Designing a minibinder for a predicted bacterial transcription regulator containing an HTH domain

Target sequence (possibly one domain of the protein): MTIKPIKNDDDLTLAFIALEKVFQAENGTRQADERDILLALIEHYESKHYPIPHADPVSAIYFAMEQQGLSRDELTPYLGAKSKISEILNGKRPLSLSMIKRLHKGLKIPYESLLA

Starting binder: SLSEEQKEKLGRLFEFYVTEKLRRMVEEGKSAEEIDALLDEADRAREAAAGGNMLALIPLMRSIQ

Modelled complex:
Amino acid sequence: MTIKPIKNDDDLTLAFIALEKVFQAENGTRQADERDILLALIEHYESKHYPIPHADPVSAIYFAMEQQGLSRDELTPYLGAKSKISEILNGKRPLSLSMIKRLHKGLKIPYESLLA
Amino acid sequence: SLSEEQKEKLGRLFEFYVTEKLRRMVEEGKSAEEIDALLDEADRAREAAAGGNMLALIPLMRSIQ
């Protein structure tokens, strides 16, 4: 393949199409080299794109805890182990997609408060 | 076949691009039901990947760009 930088979302779409074609290539083949290069290019594109933080999900979690009378330990079903809970509430760890889904479904926190 | 490092990277890329799409949907005023549908699609793709089909992550990332 011709190596091409990813400069925009259209280039990214083409990179994913190309990756799909070579994804299952056997290691040590030219097609496996193409797959590895495409993954590196896609990862580099991600590193240049920064989501603008719009939401304060930690404040939303604290508000839900207060309204429902929950302690930090009672966040385990949504956030997991105590260390993860502490890291999230201190701003050291972002919410995963699974956490966002569980918080919305279980604590009735609007997605707008968790995502935007 | 992918190395364990490449599988981890692909998982991180999936999380990133799906999260960015969800943020755009919230900004566009999409309903909670529409957001649920994408999260459910993401869950199905991740379940397939956990079962060994890492390729299943790519179509969703492509389609949401």

All structures and binding effects here are model predictions, so experiments might show something different.

1. Arg46, in the binder's second helix, hydrogen-bonds to target Ser98. Is R46Q predicted to hurt binding? No, it helps, and this becomes the working design. Gln46 only grazes target Leu97, but binder Phe14 now rests against that leucine. Removing a positive charge near target Lys101 may also contribute.

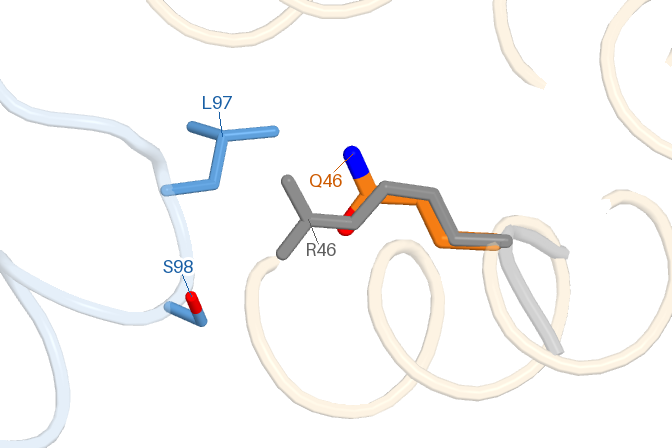
R46Q near target Leu97 and Ser98, with the old side chain gray, the new one orange and target residues blue. These views use one predicted model apiece and draw its polar contacts as dashes; the discussion ignores those that don't recur across predictions.

2. Leu13, in the binder's first helix, lies against target Ile42, Glu43 and Glu46. Is L13I bad news for predicted binding? It is neither good nor bad, and is not kept. Ile13 still meets target Ile42 and Glu43, so a similar hydrophobic side chain seems to suffice.

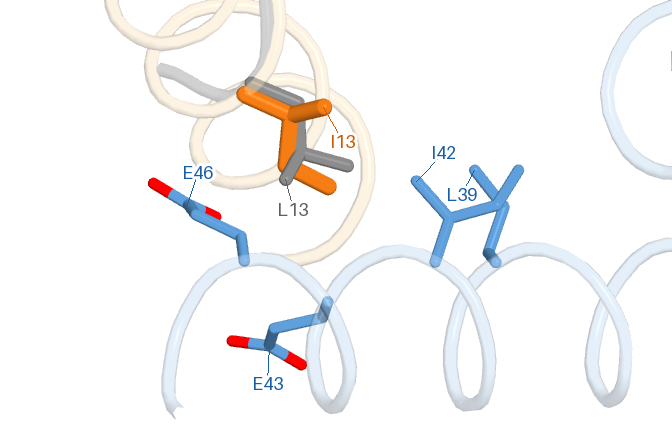
L13I with target Leu39, Ile42, Glu43 and Glu46.

3. Binder Glu15 touches target Ser96 and hydrogen-bonds to Leu97's backbone. Binder Tyr17 lies among target Leu12, Phe16 and Tyr45 and bonds to the backbone of Ile42 and Glu46, while binder Glu20 has no steady partner. With E15A, Y17F and E20L, is predicted binding more or less avid? Less avid, so the working design stands. Ala15 and Phe17 lose those hydrogen bonds, a plausible cost, and Leu20 only brushes target Pro51.

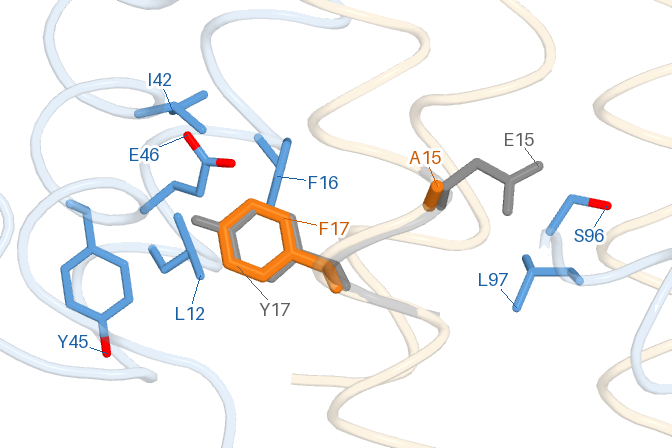
Y17F and E15A with target Phe16, Ile42, Tyr45, Glu46, Ser96 and Leu97.

4. Leu55, in the binder's third helix, rests on target Glu20 and Phe23. Should we expect L55M to boost binding? No, expect no change, and Leu55 stays. Methionine reaches the same residues, apparently offering an equivalent nonpolar surface.

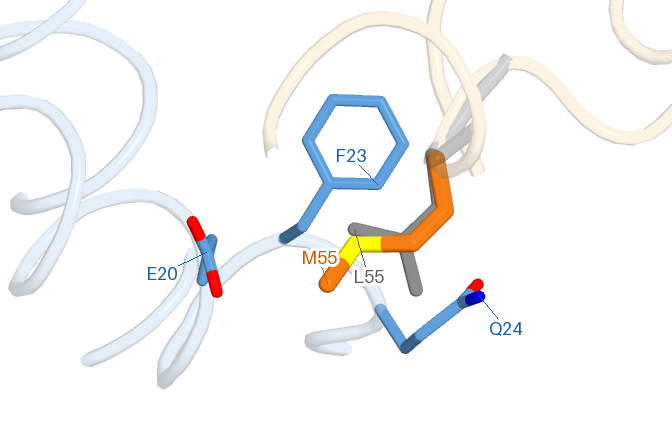
L55M with target Glu20, Phe23 and Gln24.

5. Binder Leu22 sits against target Leu115. Does L22R hurt binding in the model? Yes, badly, and it is dropped. Arg22 finds no stable partner, the binder shifts, and its Phe14 leaves target Leu97. A charged side chain probably suits this hydrophobic spot poorly.

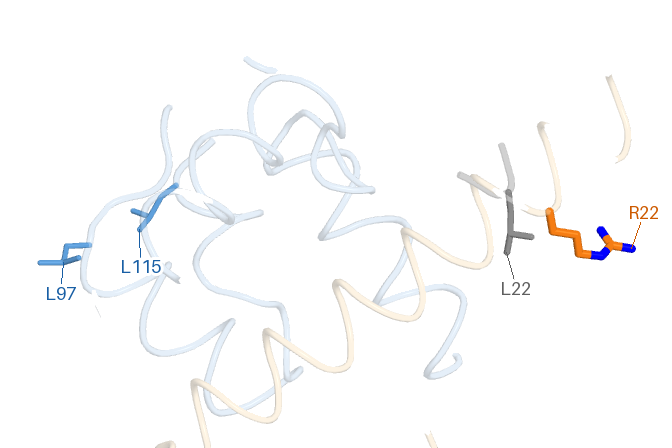
L22R with target Leu97 and Leu115.

6. Gln65, at the binder's C-terminus, touches target Leu12 and Phe16. Is Q65R bad news for modelled binding? Yes, so Gln65 stays. Arg65 gains a salt bridge to target Asp9 and a hydrogen bond to Tyr50, but leaves Phe16. Binder Tyr17 also loses target Ile42, and binder Leu13 loses target Glu43. Those losses may outweigh the exposed polar gains.

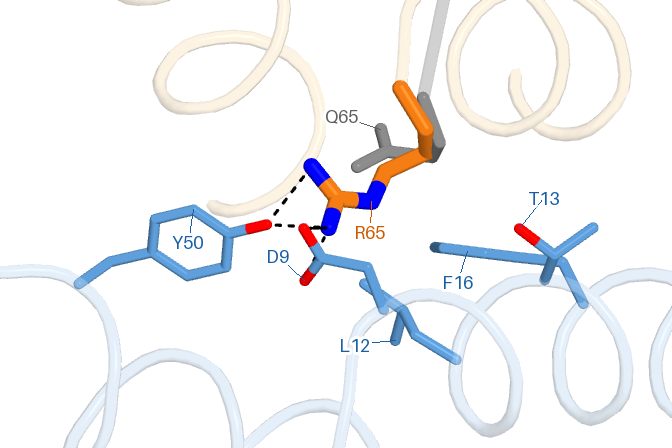
Q65R with target Asp9, Leu12, Thr13, Phe16 and Tyr50.

7. Binder Leu13 and Tyr17 both contact target Ile42 and Glu46, among others; binder Glu20 lacks a steady partner, and Met54 leans on target Phe23. Do L13I, Y17T, E20Q and M54Q together give more or less avid predicted binding? More avid, and all four are carried forward. Ile13 now reaches target Phe16 and Leu39, Thr17 hydrogen-bonds to target Glu46, Gln20 meets target Pro51, and Gln54 retains target Phe23. The smaller threonine may let the helix settle differently, though no single mutation can be credited.

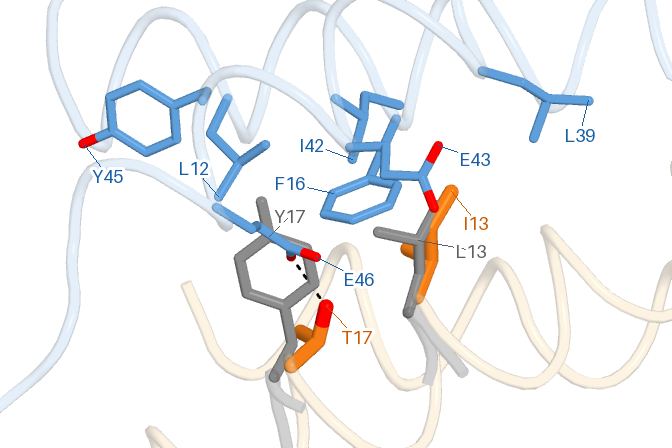
Y17T and L13I with target Phe16, Leu39, Ile42, Glu43, Tyr45 and Glu46.

8. Binder Thr19 just grazes target Leu97. Binder Leu55 and Ile58 both touch target Glu20 and Phe23, with Leu55 also reaching Gln24, and Ile58 reaching Phe16 and Leu19. Should we expect T19F, L55M and I58V to boost binding? Yes, a boost is likely, and all three join the working design. Phe19 settles against target Ile100 and Leu115, while Met55 and Val58 keep target Phe23 but touch less overall. The new hydrophobic packing is a plausible cause, although it is not tested alone.

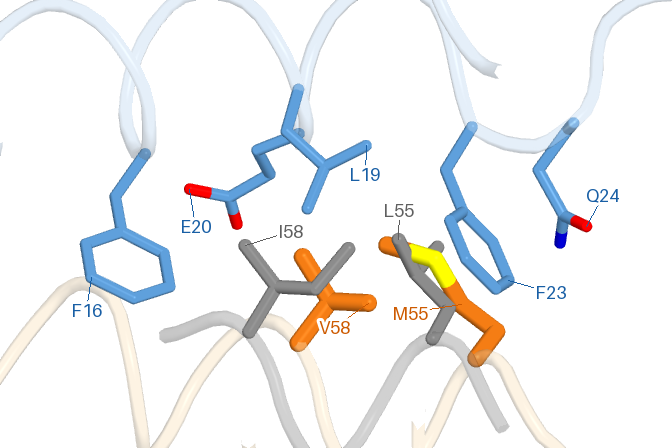
I58V and L55M with target Phe16, Leu19, Glu20, Phe23 and Gln24.

9. Binder Gln54 lies against target Phe23. Is Q54L predicted to hurt binding? No, it is essentially neutral, and Gln54 stays. Leucine touches the same ring, suggesting that extra hydrophobicity earns little here.

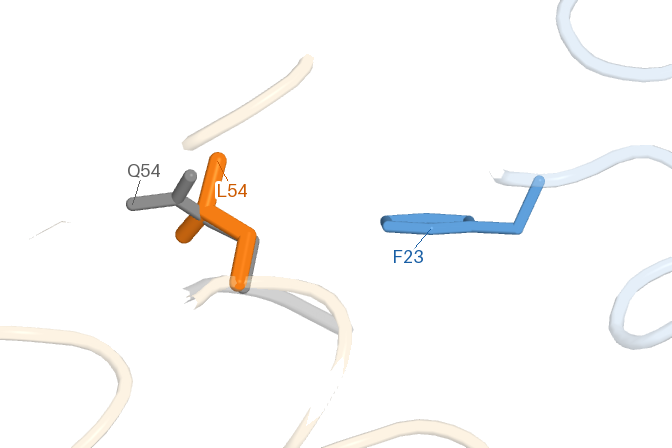
Q54L with target Phe23.

10. Binder Gln6 hydrogen-bonds to target Asp36. The binder's own Asp36 pairs with target Lys105 and Tyr111, and its Met55 touches target Phe23 and Gln24. Are Q6D, D36S and M55L bad news for predicted binding? Neither good nor bad, and none is kept. Asp6 faces a like charge but touches target Leu39, and Leu55 keeps both partners. Ser36 still bonds to target Tyr111, while binder Asp40 takes over the bridge to target Lys105, so gains and losses may cancel.

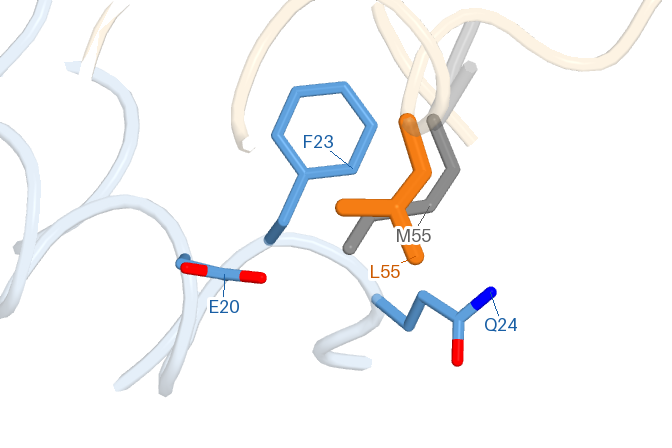
M55L with target Glu20, Phe23 and Gln24.

11. Binder Ser1 bonds through its backbone to target Asn27, and binder Phe16 rests on target Glu46. Binder Arg23 touches target Pro51 and bonds to the backbone of Ile52, Leu115 and Ala116. Does the design with S1A, F16V and R23H bind more or less avidly in the model? More avidly, and it becomes the working design. Ala1 keeps its bond, and His23 keeps the one to target Leu115. Val16 adds target Tyr50 and Ile52, while binder Phe19 gains target Ile52 and Pro53. Together, the smaller side chains may let this target loop nestle closer.

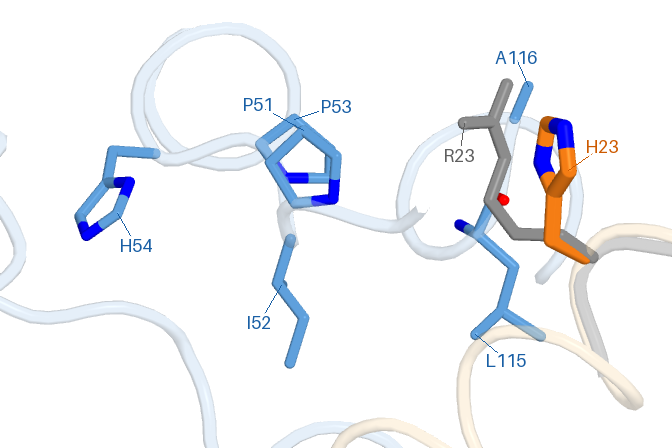
R23H with target Pro51, Ile52, Pro53, His54, Leu115 and Ala116.

12. Binder Glu15 bonds to target Leu97's backbone, binder Val26 touches target Glu112 and Leu115, and binder Val58 touches target Glu20 and Phe23. Should we expect E15F, V26P and V58E to boost binding? No, expect a steep decline, so they are discarded. Phe15 adds packing but loses the hydrogen bond. Pro26 keeps its contacts yet may strain the helix, and Glu58 leaves target Phe23 and faces the like charge of target Glu20. Any of these could contribute.

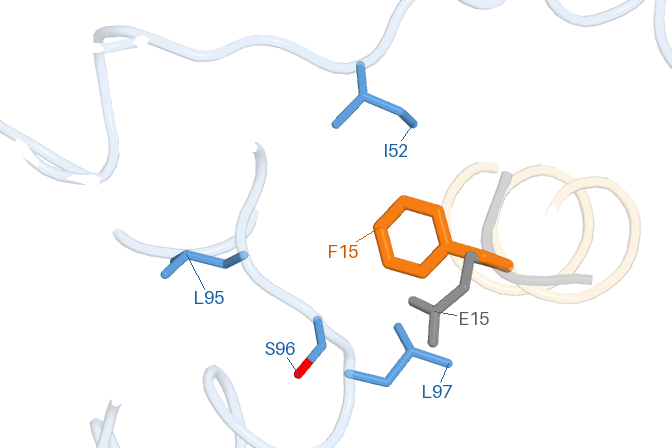
E15F with target Ile52, Leu95, Ser96 and Leu97.

13. Binder Phe19 touches target Ile52, Pro53, Ile100 and Leu115. Binder Met61 rests on target Phe16, as does binder Gln65, which also touches target Leu12 and bonds to Thr13. Are F19I, M61I and Q65L predicted to hurt binding? Yes, severely, and the working design stands. Ile19 reaches only target Leu97, while Ile61 and Leu65 keep their packing, though the Thr13 bond goes. Losing the ring's broad reach seems the likeliest cost.

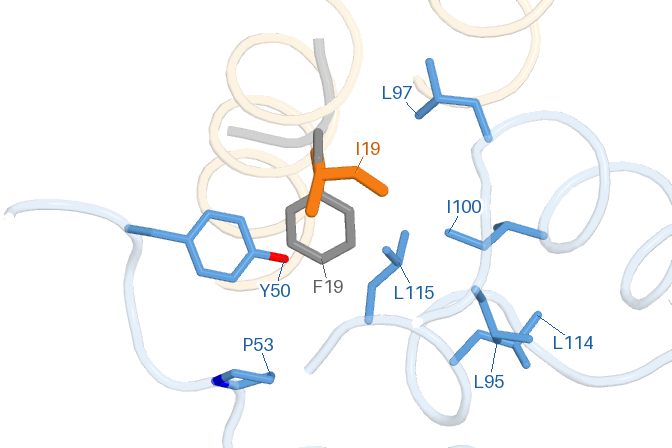
F19I with target Pro53, Leu97, Ile100 and Leu115.

14. Leu2, in the binder's N-terminal loop, lies against target Phe23 and Arg35. Is L2M bad news for predicted binding? Yes, so Leu2 stays. Met2 keeps only target Phe23, and farther off, binder Val16 and Phe19 lose target Ile52. Branched leucine may brace this end better than flexible methionine.

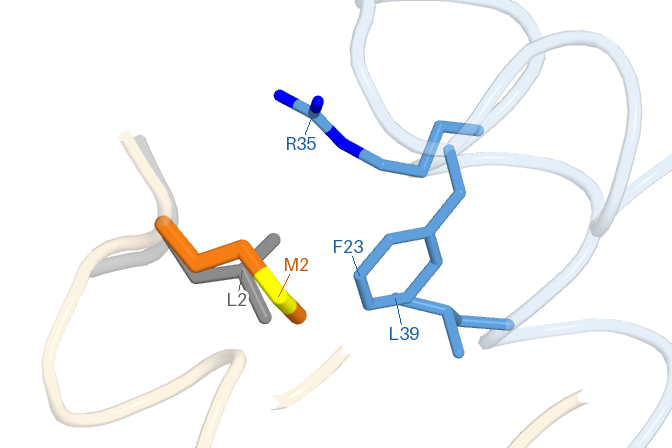
L2M with target Phe23, Arg35 and Leu39.

15. Binder Arg12 forms a salt bridge with target Glu43, and binder Val18 touches target Leu97. Binder Phe19 fills the patch around target Ile100, and binder Gln54 meets target Phe23. With R12E, V18F, F19K and Q54L, is predicted binding more or less avid? Far less avid, and none is kept. Glu12 now faces a like charge, and Lys19 trades its hydrophobic contacts for a bond to target Leu95's backbone. These are the likelier causes, since Phe18 and Leu54 keep their partners and Q54L alone is neutral in design 9.

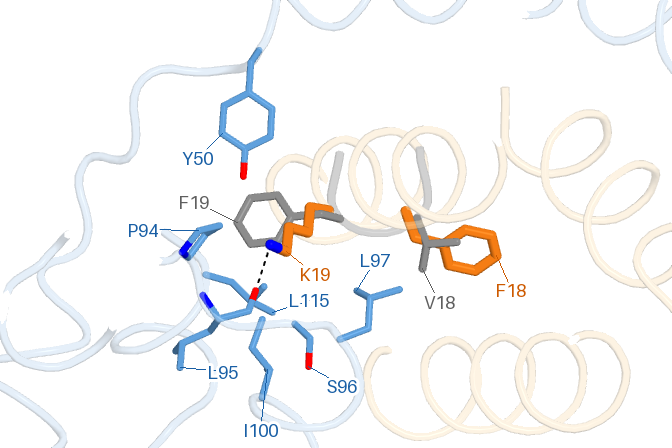
F19K and V18F with target Leu95, Leu97, Ile100 and Leu115.

16. Binder Phe14 and Glu15 both engage target Leu97, the glutamate through a hydrogen bond, while binder Gln54 touches target Phe23. Should we expect F14N, E15R and Q54M to boost binding? No, expect a large decline, so all are dropped. Met54 keeps its contact, but neither Asn14 nor Arg15 holds on to the target. Target Leu97 begins a helix, where free backbone NH groups probably welcome an acid more than an arginine.

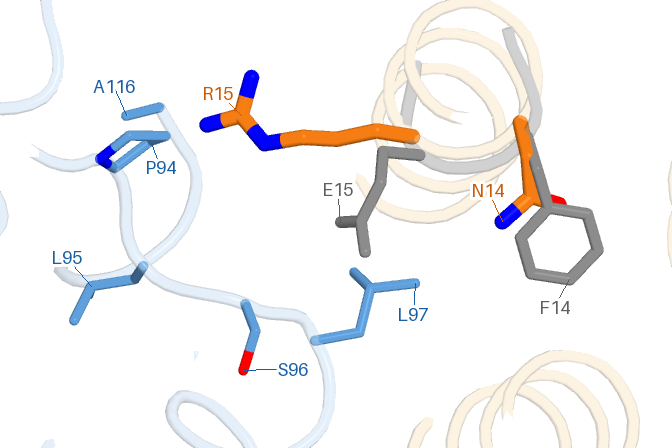
E15R and F14N with target Leu95, Ser96 and Leu97.

17. Binder Ala1 hydrogen-bonds through its backbone to target Asn27. Does A1K hurt modelled binding? No, it is essentially neutral, and Ala1 stays. Lys1 makes the same bond, so the side chain probably matters little.

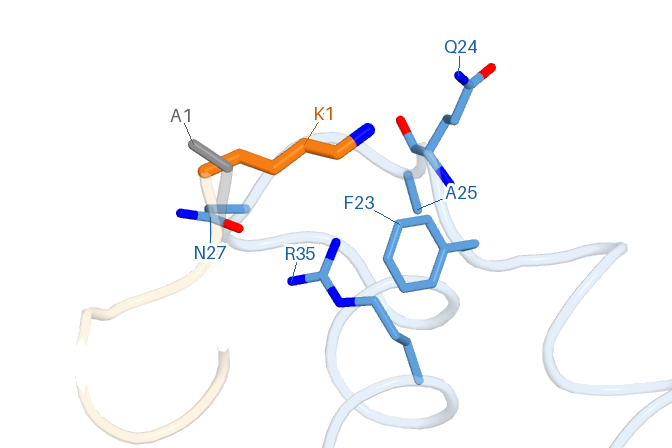
A1K with target Phe23, Gln24, Ala25, Asn27 and Arg35.

18. Binder Val16 fits against target Glu46, Tyr50 and Ile52, while binder Ala32 and Ile35 touch target Tyr111. Are V16Y, A32Y and I35M bad news for predicted binding? Yes, very bad, and the working design stands. Tyr32 adds packing and a hydrogen bond to target Glu112, and Met35 keeps its partner. Tyr16, however, retains only target Glu46, and binder Phe19 loses target Ile52, hinting that a bulky ring crowds the loop.

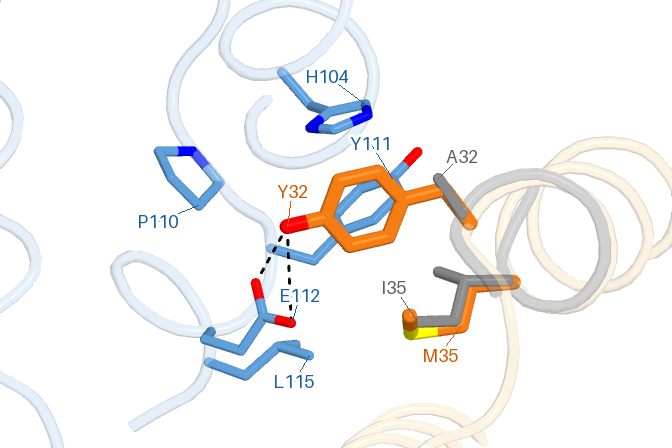
A32Y and I35M with target His104, Pro110, Tyr111, Glu112 and Leu115.

19. Binder Val16 contacts target Glu46, Tyr50 and Ile52, binder Ala42 skims target Leu97, and binder Asp43 forms a salt bridge with target Lys101. Do V16H, A42L and D43Q give more or less avid predicted binding? Much less avid, so they are not kept. His16 bonds to target Tyr50's backbone but loses Ile52, and Gln43 gives up the salt bridge. Leu42 now presses on target Leu97 and may displace binder Phe14 and Glu15, which lose their packing and hydrogen bond there, respectively.

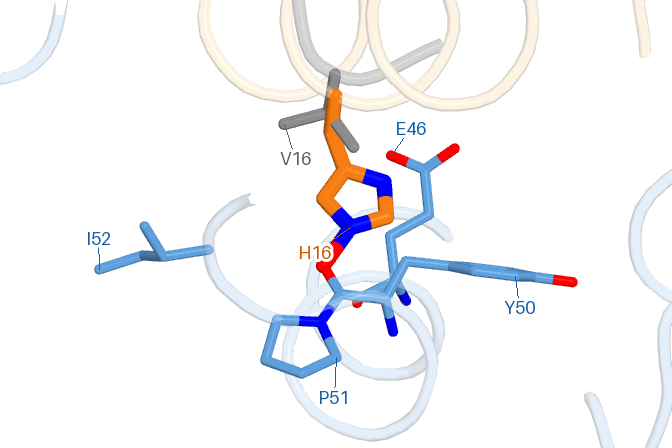
V16H with target Glu46, Tyr50, Pro51 and Ile52.

The best overall is design 11, predicted to bind far better than the starting binder. It carries S1A, L13I, F16V, Y17T, T19F, E20Q, R23H, R46Q, M54Q, L55M and I58V.

Final binder: ALSEEQKEKLGRIFEVTVFQKLHRMVEEGKSAEEIDALLDEADRAQEAAAGGNQMALVPLMRSIQ

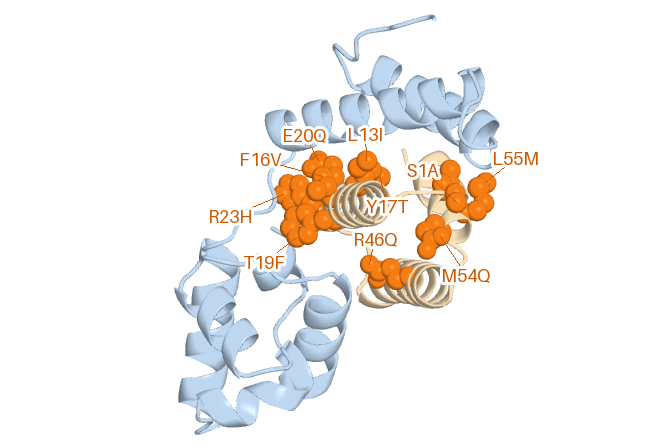
The final complex, with the target pale blue, the binder pale orange and side chains that differ from the start as orange spheres.

The predictions favor a first helix that covers the target's hydrophobic patches. They favor binder Phe19 against target Ile52, Pro53, Ile100 and Leu115, binder Leu22 on target Leu115, and binder Phe14 on target Leu97. Binder position 13 takes leucine or isoleucine against target Ile42, and a compact valine at binder position 16 fits beside target Tyr50 and Ile52. At target Phe23, binder Leu2 is preferred to methionine, while binder positions 54 and 55 accept some substitution, as does position 1 near target Asn27.

The favored designs also keep binder Glu15 on target Leu97's backbone, binder Arg12 with target Glu43, and binder Asp43 with target Lys101, though none of these is tested alone. The clearest things to avoid are arginine at binder position 22 or 65 and methionine at 2. Combined mutations also caution against replacing binder Phe19, returning a ring to position 16, or putting proline at 26 or an acid at 58. Added contacts seem to be worth little when they disturb the ones already in place.